The target was an FeS cluster biogenesis domain-containing protein from Lactococcus.

Target sequence: MKLTFDDTITQRLLALIEDEPADFVLDFDHTLSNETLSSSCCGITRYRIVAVNKGEVPKVFDGKISSPLGDFYCKAWGMMYFDENMRVCVTANHLIEIMGDGEKIAPHIEIVDYRHQ

Starting nanobody sequence: EVQLVESGGGLVQPGGSLTLSCAASGSISSLELMAWYRQAPGKKRELVAGISDDGSTFYMDSVKGRFTISRDNAKNSVYLQMNSLRAEDTAVYYCAAARFVGYGFKYWGQGTLVTVSS

Backbone model:
């Protein structure tokens, strides 16, 4: 199982790492949200790429996804919803999506930085 | 402890080819990610291509199909094959390495100049 990125996303993730050390989490159920009541809208589940301080990934994130930028952490049970090859891209409308093997995995995700919490 | 030295830059006509080399003073097998960056005069440094320790590669859209990154662990070297060169490829090219990706690129070469001009 592999995650790849377009130019814009690659540069954003590398810029976060260059600012300070990070681990990345693909969080699909908002386990890392500090905005619990404000993060839900209309029953839509939204995937997020979350930067956390290096070495501070909670143990509940027990799955890994290979990427050119190192392993991403996730909840292993959620990997049943993933494709073998996934790609994170910026759309023409400046939204961020995850595409799988001929299907859209997530139509609108966020990249958030929780290292300053 | 790791030193990177680029070579292979030069003057080339549009449509021409160059191969850049990045020689490392230490083993590259312990580096999780190596990449080529470039910087044109008056512009910010930009990522060109990268190769991870598992051999996975990635490229910026502007160079896909024209550039190929590769590594040779026995020679402690990373290469950038540049084909179909264009004027906008003119820049100083830098080799960069991260031992651990999550800590960022900590090792940089001094750069090699590529000029694409007729």
């Amino acid at each position: 199982m592999k995650l790849t990125f377009d130019d814009t996303i690659t540069q954003r993730l590398l810029a976060l790492i260059e600012d300070e050390p990070a681990d990345f989490v693909l969080d699909f159920d908002h386990t890392l949200s500090n905005e619990t009541l404000s993060s839900s809208c209309c029953g839509i589940t939204r995937y997020r790429i979350v930067a956390v301080n290096k070495g501070e990934v909670p143990k509940v994130f027990d799955g890994k996804i290979s990427s050119p930028l190192g392993d991403f952490y996730c909840k292993a049970w959620g990997m049943m919803y993933f494709d073998e090859n996934m790609r994170v891209c910026v759309t023409a409308n400046h939204l961020i999506e995850i595409m799988g093997d001929g299907e859209k995995i997530a139509p609108h995700i966020e990249i958030v930085d929780y290292r300053h919490q | 402890e790791v030193q990177l030295v680029e070579s292979g830059g030069g003057l080339v006509q549009p449509g021409g080819s160059l191969t850049l080399s990045c020689a490392a003073s230490g083993s590259i097998s312990s580096l999780e990610l190596m990449a080529w960056y470039r910087q044109a005069p008056g512009k910010k440094r930009e990522l060109v291509a990268g190769i991870s320790d598992d051999g996975s590669t990635f490229y910026m859209d502007s160079v896909k199909g024209r550039f190929t990154i590769s590594r040779d662990n026995a020679k402690n070297s990373v290469y950038l094959q540049m084909n179909s060169l264009r004027a906008e490829d003119t820049a100083v090219y830098y080799c960069a390495a991260a031992r651990f990706v999550g800590y960022g690129f900590k090792y940089w070469g001094q750069g090699t100049l590529v000029t694409v001009s007729s």

All structures and effects on binding were computed rather than measured.

The first mutant carried isoleucine in place of Val101 and glycine in place of Lys106, both in the binder's CDR3 (numbered sequentially along the chain). Val101 had rested against target Leu69, while Lys106 had no lasting partner. Compared with the starting baseline, the mutant was predicted to bind more weakly. It could not be placed reliably on the target, so contacts did not reveal which replacement was responsible.

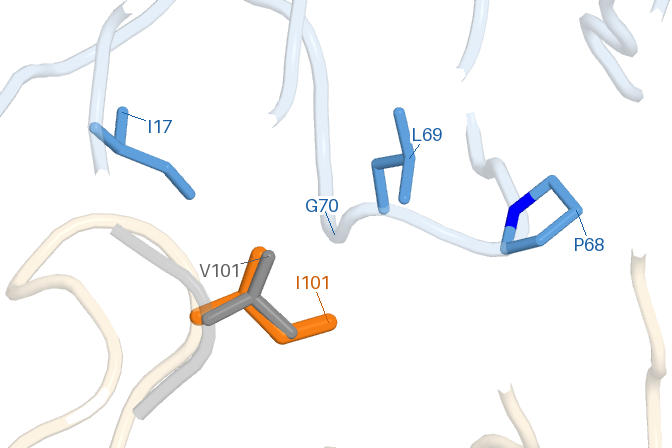
Isoleucine (orange) in place of Val101 (gray), with target Ile17, Pro68 and Leu69 (blue). Only one of the repeated predictions is pictured each time, with dashes for its possible hydrogen bonds; the discussion ignores those that don't recur across predictions.

In CDR2, phenylalanine was put in place of Ser52, which had only grazed target Pro68. This replacement strengthened predicted binding and entered the baseline. Phe52 lay against target Pro68 and Leu69, probably covering a nonpolar patch that serine was too small and polar to bury. Binder Leu47 also gained contact with target Leu14, and binder Phe58 with target Asp7 and Gln11.

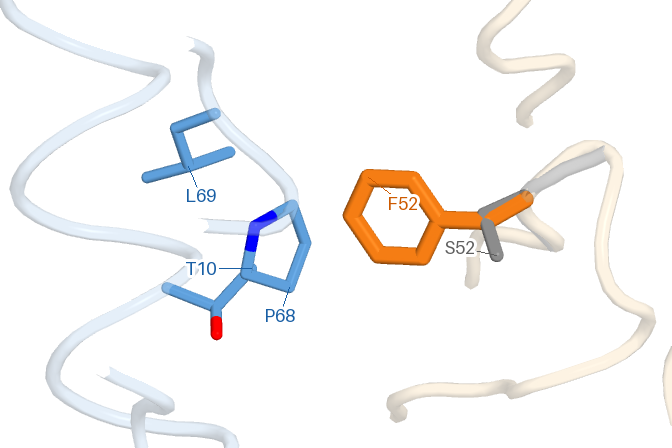
Phenylalanine in place of Ser52 near target Thr10, Pro68 and Leu69, with the old binder laid onto the new pose.

Arginine was tried in place of Tyr103, a CDR3 residue lying against target Lys54. If adopted, it was expected to hold the target more weakly, and tyrosine was retained. Arg103 merely brushed target Pro21. The likely cost was lost packing against the lysine, perhaps compounded by bringing two positive charges together.

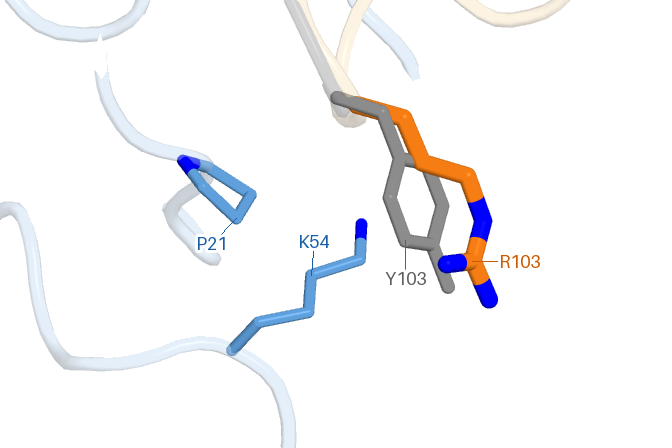
Arginine in place of Tyr103, with target Pro21 and Lys54.

The next mutant combined serine in place of Val101, which had touched target Leu69, with leucine in place of Gly102, whose backbone had hydrogen-bonded to that of target Ala22. The modelled grip was loosened greatly, and no dependable pose emerged. Lost nonpolar contact at 101 or crowding at 102 could have contributed.

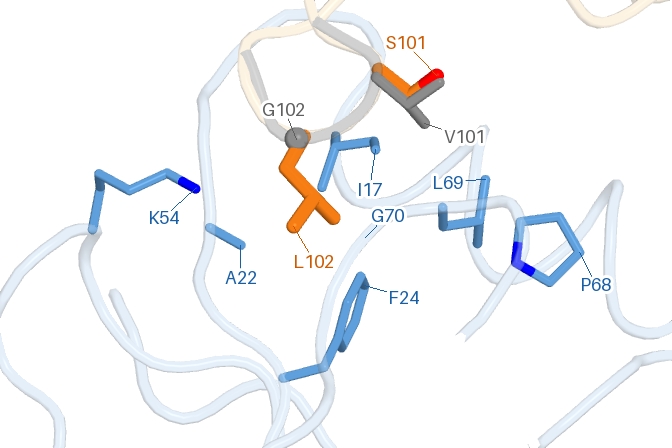
Serine in place of Val101 and leucine in place of Gly102, with target Ala22, Phe24, Lys54 and Leu69.

Arginine in place of Phe58 was paired with methionine in place of Gly102. Phe58, in CDR2, had covered the target's helical residues Asp7, Thr10, Gln11 and Leu14, and Gly102 had made the backbone bond to target Ala22. This mutant was predicted to bind far more weakly than the baseline. Its placement was uncertain, though either long, flexible side chain may have fitted poorly.

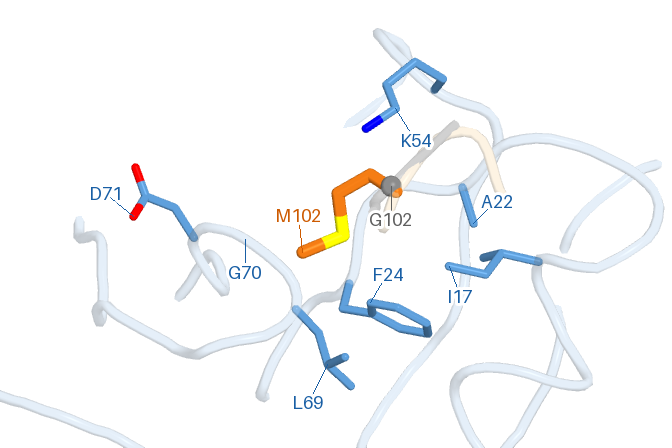
Methionine in place of Gly102, laid onto the earlier design's pose, with target Ala22, Phe24 and Lys54.

Another mutant had histidine in place of Phe58 and leucine in place of Tyr103, altering the rings that met the target helix and target Lys54, respectively. Together these replacements sharply weakened computed binding. Without a trustworthy model of the complex, the loss could not be traced to either site.

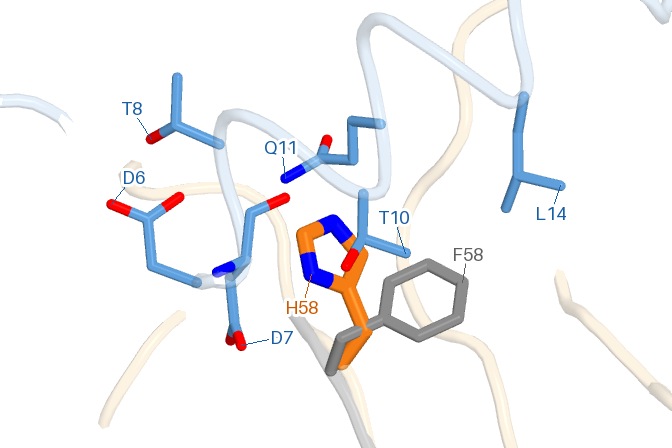
Histidine in place of Phe58, laid onto the earlier design's pose, with target Asp7, Thr10, Gln11 and Leu14.

Isoleucine in place of Leu33, a CDR1 residue touching target Leu14, came with alanine in place of Gly102, the backbone partner of target Ala22. With this pair, the target was expected to be held more weakly. Both contacts survived, so they did not explain the decline.

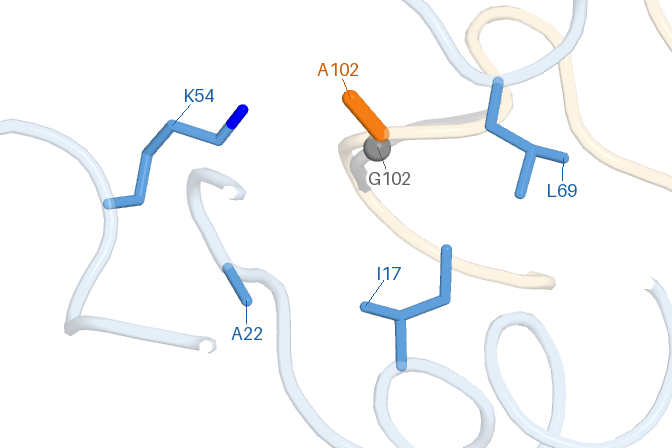
Alanine in place of Gly102, with target Ile17, Ala22, Lys54 and Leu69.

The binder was then altered by methionine in place of Tyr103, the neighbor of target Lys54. Its predicted grip was thereby loosened, although Met103 reached both Pro21 and Lys54 of the target. Taken with the arginine result, this suggested that a flat, rigid ring suited the site better than a flexible chain.

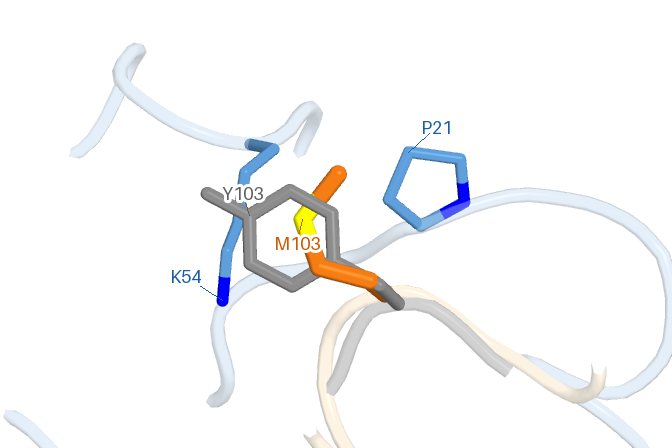
Methionine in place of Tyr103, with target Pro21 and Lys54.

Asparagine in place of Phe100 was combined with threonine in place of Gly102. In CDR3, Phe100 had made no persistent contact, whereas Gly102 had bonded to the backbone of target Ala22. The mutant was predicted to bind more tightly than the baseline, and both replacements were carried forward. Thr102 kept the backbone bond and added a hydrogen bond to target Lys54, while Asn100 had no regular partner. The added bond was a plausible cause, but neither replacement was tested alone.

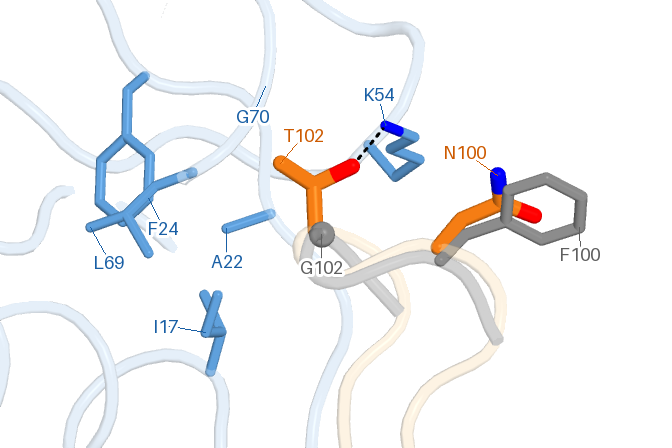
Asparagine in place of Phe100 and threonine in place of Gly102, with target Ala22, Phe24 and Lys54.

The following mutant had asparagine in place of Phe52, which had covered target Pro68 and Leu69, and phenylalanine in place of Tyr103, which by then touched target Pro21 and Lys54. The pair severely weakened modelled binding and left the pose unresolved. A polar amide probably suited the nonpolar patch poorly, although the missing tyrosine hydroxyl may also have mattered.

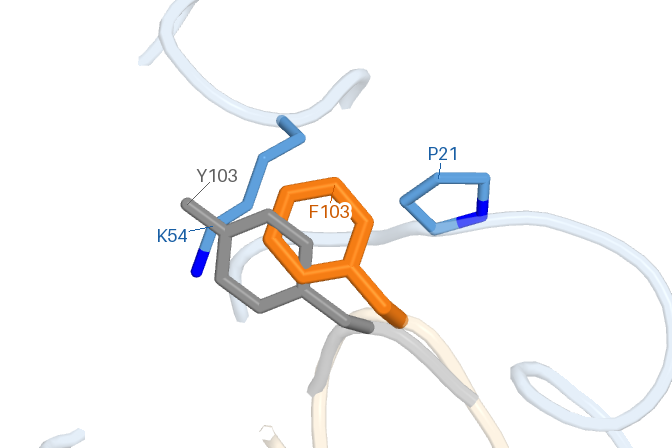
Phenylalanine in place of Tyr103, with target Pro21 and Lys54.

Aspartate was introduced in place of Ser56, a CDR2 residue with no stable target contact in the baseline. The target was expected to be held about equally tightly, and serine stayed. Asp56 likewise found no partner, which probably explained why the added charge mattered little.

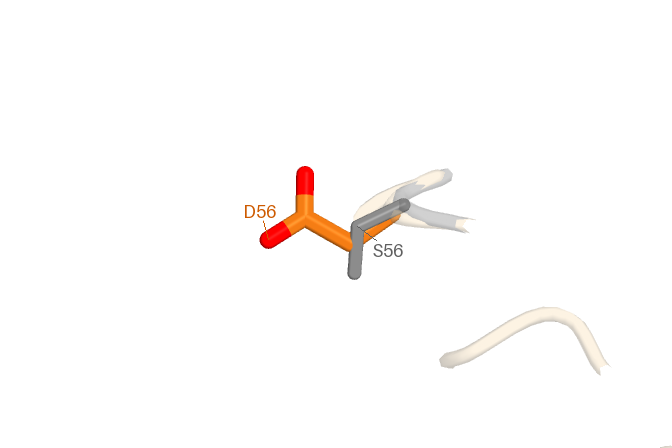
Aspartate in place of Ser56, with no target residue close enough to be drawn.

Histidine in place of Phe58 was next paired with histidine in place of Gly104. Phe58 had lain along the target helix, and Gly104, in CDR3, had just reached target Ile17 and Glu18. The computed grip became much looser, and no credible pose was obtained. Position 104 may have lacked room for a ring or needed glycine's flexibility, but its effect was not isolated.

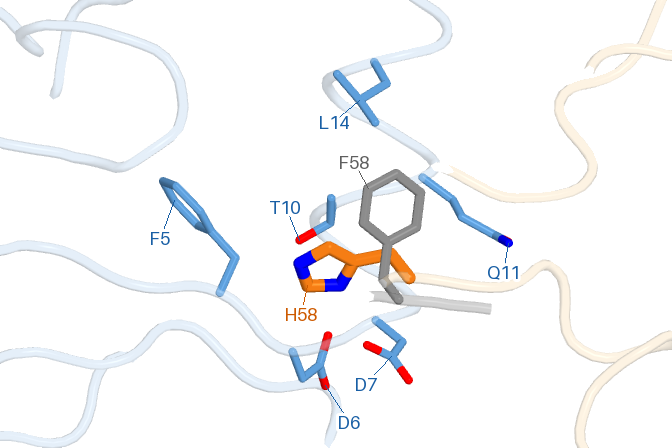
Histidine in place of Phe58, with target Asp7, Thr10, Gln11 and Leu14.

Serine in place of Ala98 and proline in place of Arg99 changed two CDR3 residues that had not consistently met the target. Mutant and baseline were predicted to bind about the same, and neither replacement was kept. The new residues also made no lasting contact, consistent with a minor role in recognition.

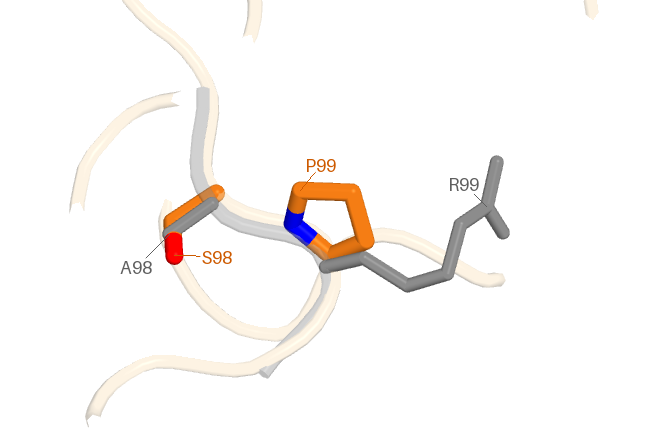
Serine in place of Ala98 and proline in place of Arg99, with no target residue close enough to be drawn.

Methionine in place of Phe52 was tested with tyrosine in place of Phe105. Phe52 had covered target Pro68 and Leu69, while Phe105, in CDR3, had leaned on target Glu18 and shared a backbone hydrogen bond with it. These replacements greatly weakened predicted binding. Both new side chains kept the same partners, but the backbone bond disappeared. Binder Leu47, Phe58 and Tyr103 lost their packing with target Leu14, Gln11 and Pro21, respectively, while binder Thr102 gained target Phe24, suggesting that the whole binder had shifted.

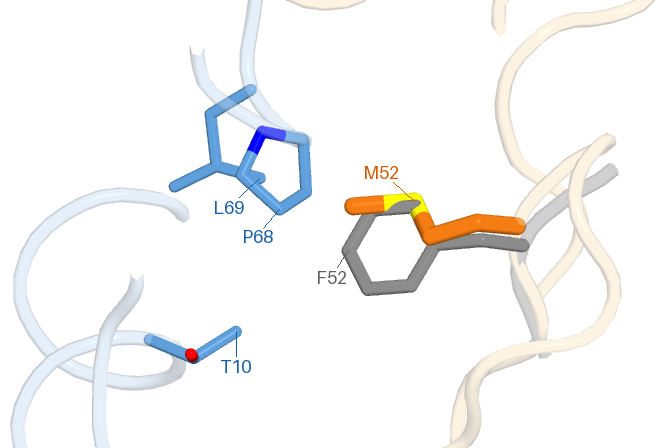
Methionine in place of Phe52, with target Thr10, Pro68 and Leu69.

Alanine alone was put in place of Phe52, opposite target Pro68 and Leu69. If adopted, it was expected to hold the target far more weakly. Ala52 reached only Pro68, and binder Leu47 and Phe58 again lost target Leu14 and Gln11. New contacts from binder Tyr37, Ser56 and Thr102 to target Glu18, Pro68 and Phe24, respectively, did not compensate. The ring thus appeared both to cover its own patch and to seat the binder against the helix.

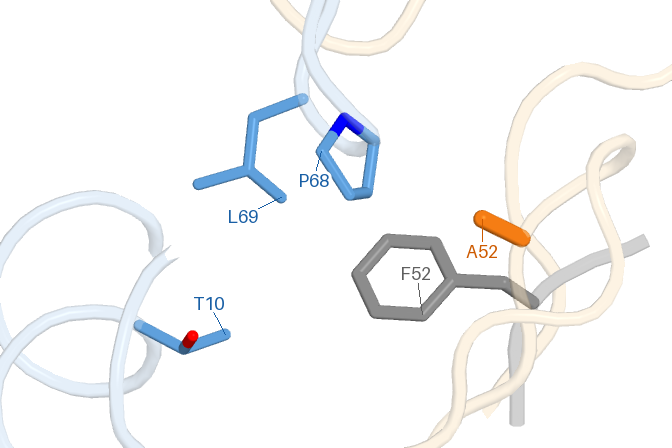
Alanine in place of Phe52, with target Thr10, Pro68 and Leu69.

Isoleucine in place of Val101, which touched target Leu69, was then examined on its own. The modelled grip was tightened, and the mutant became the baseline. Ile101 kept that contact, its extra carbon probably filling the space more fully, although binder Tyr103 lost target Pro21. The first mutant's decline may therefore have reflected glycine at 106 or the different surrounding sequence.

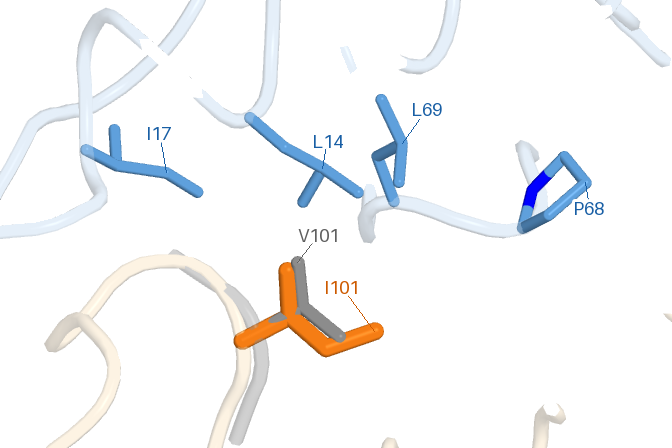
Isoleucine in place of Val101, with target Leu14, Ile17, Pro68 and Leu69.

Histidine in place of Phe58 was combined with glutamate in place of Asn100. Phe58 had contacted target Asp7, Thr10, Gln11 and Leu14, while Asn100 had no steady partner. The mutant was predicted to bind more tightly than the baseline, and both replacements were kept. His58 gave up Leu14 but still lay against the other three residues and hydrogen-bonded to Asp7 and Gln11. Binder Tyr59 lost its backbone hydrogen bonds to those two, and binder Leu47 gained one to target Gln11. A polar ring plausibly suited this polar face of the helix, though Glu100 may have contributed without a lasting contact. The earlier losses with His58 may have arisen from the accompanying replacements or the different baselines.

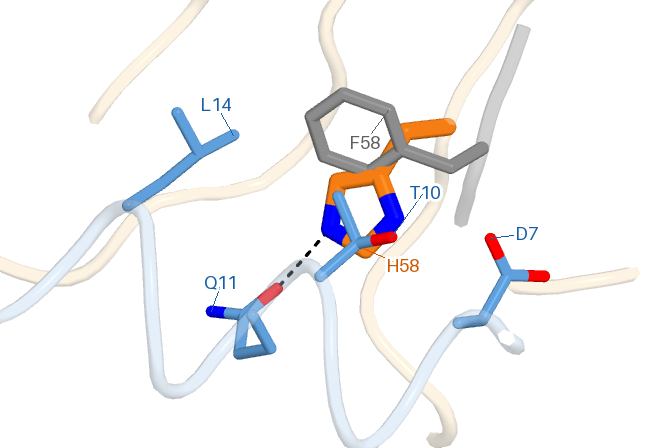
Histidine in place of Phe58, with target Asp7, Thr10, Gln11 and Leu14.

This mutant was the best overall, with Phe52, His58, Glu100, Ile101 and Thr102 distinguishing it from the start. It was predicted to bind far more tightly than the starting nanobody, and its interface was modelled with confidence.

Final sequence: EVQLVESGGGLVQPGGSLTLSCAASGSISSLELMAWYRQAPGKKRELVAGIFDDGSTHYMDSVKGRFTISRDNAKNSVYLQMNSLRAEDTAVYYCAAAREITYGFKYWGQGTLVTVSS

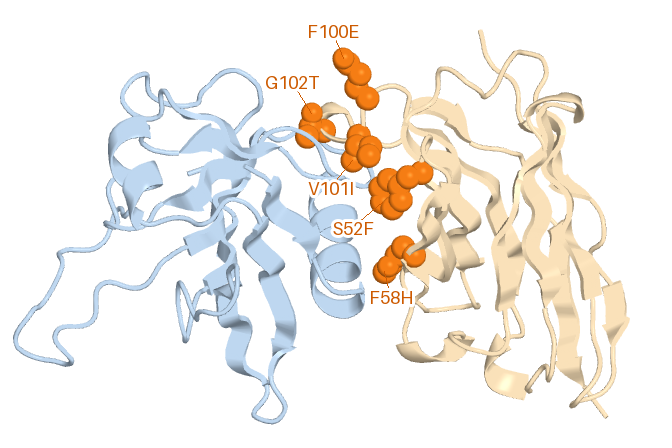
The final complex, with the target pale blue, the binder pale orange and side chains that differ from the start as orange spheres.

Overall, the predictions favored a binder that covered target Leu69 with an aromatic ring at 52 and isoleucine at 101. They also favored tyrosine at 103 against target Lys54 and, on evidence from paired replacements, hydrogen-bonding residues at 58 and 102: histidine facing target Asp7 and Gln11, and threonine reaching Lys54. Backbone bonds from binder Thr102 and Phe105 tied CDR3 to target Ala22 and Glu18. Binder Leu33 and Leu47 covered target Leu14, and binder Tyr37, Phe105 and Trp108 surrounded target Glu18. Salt bridges joined binder Arg45 to target Glu18 and Asp19, and binder Lys64 to target Asp7.

The predictions tolerated the replacements tried at 56, 98 and 99, but disfavored removing the ring at 52 or 103. Serine at 101, long side chains at 102, histidine at 104, tyrosine at 105 and glycine at 106 also warranted caution, although each appeared only in double mutants.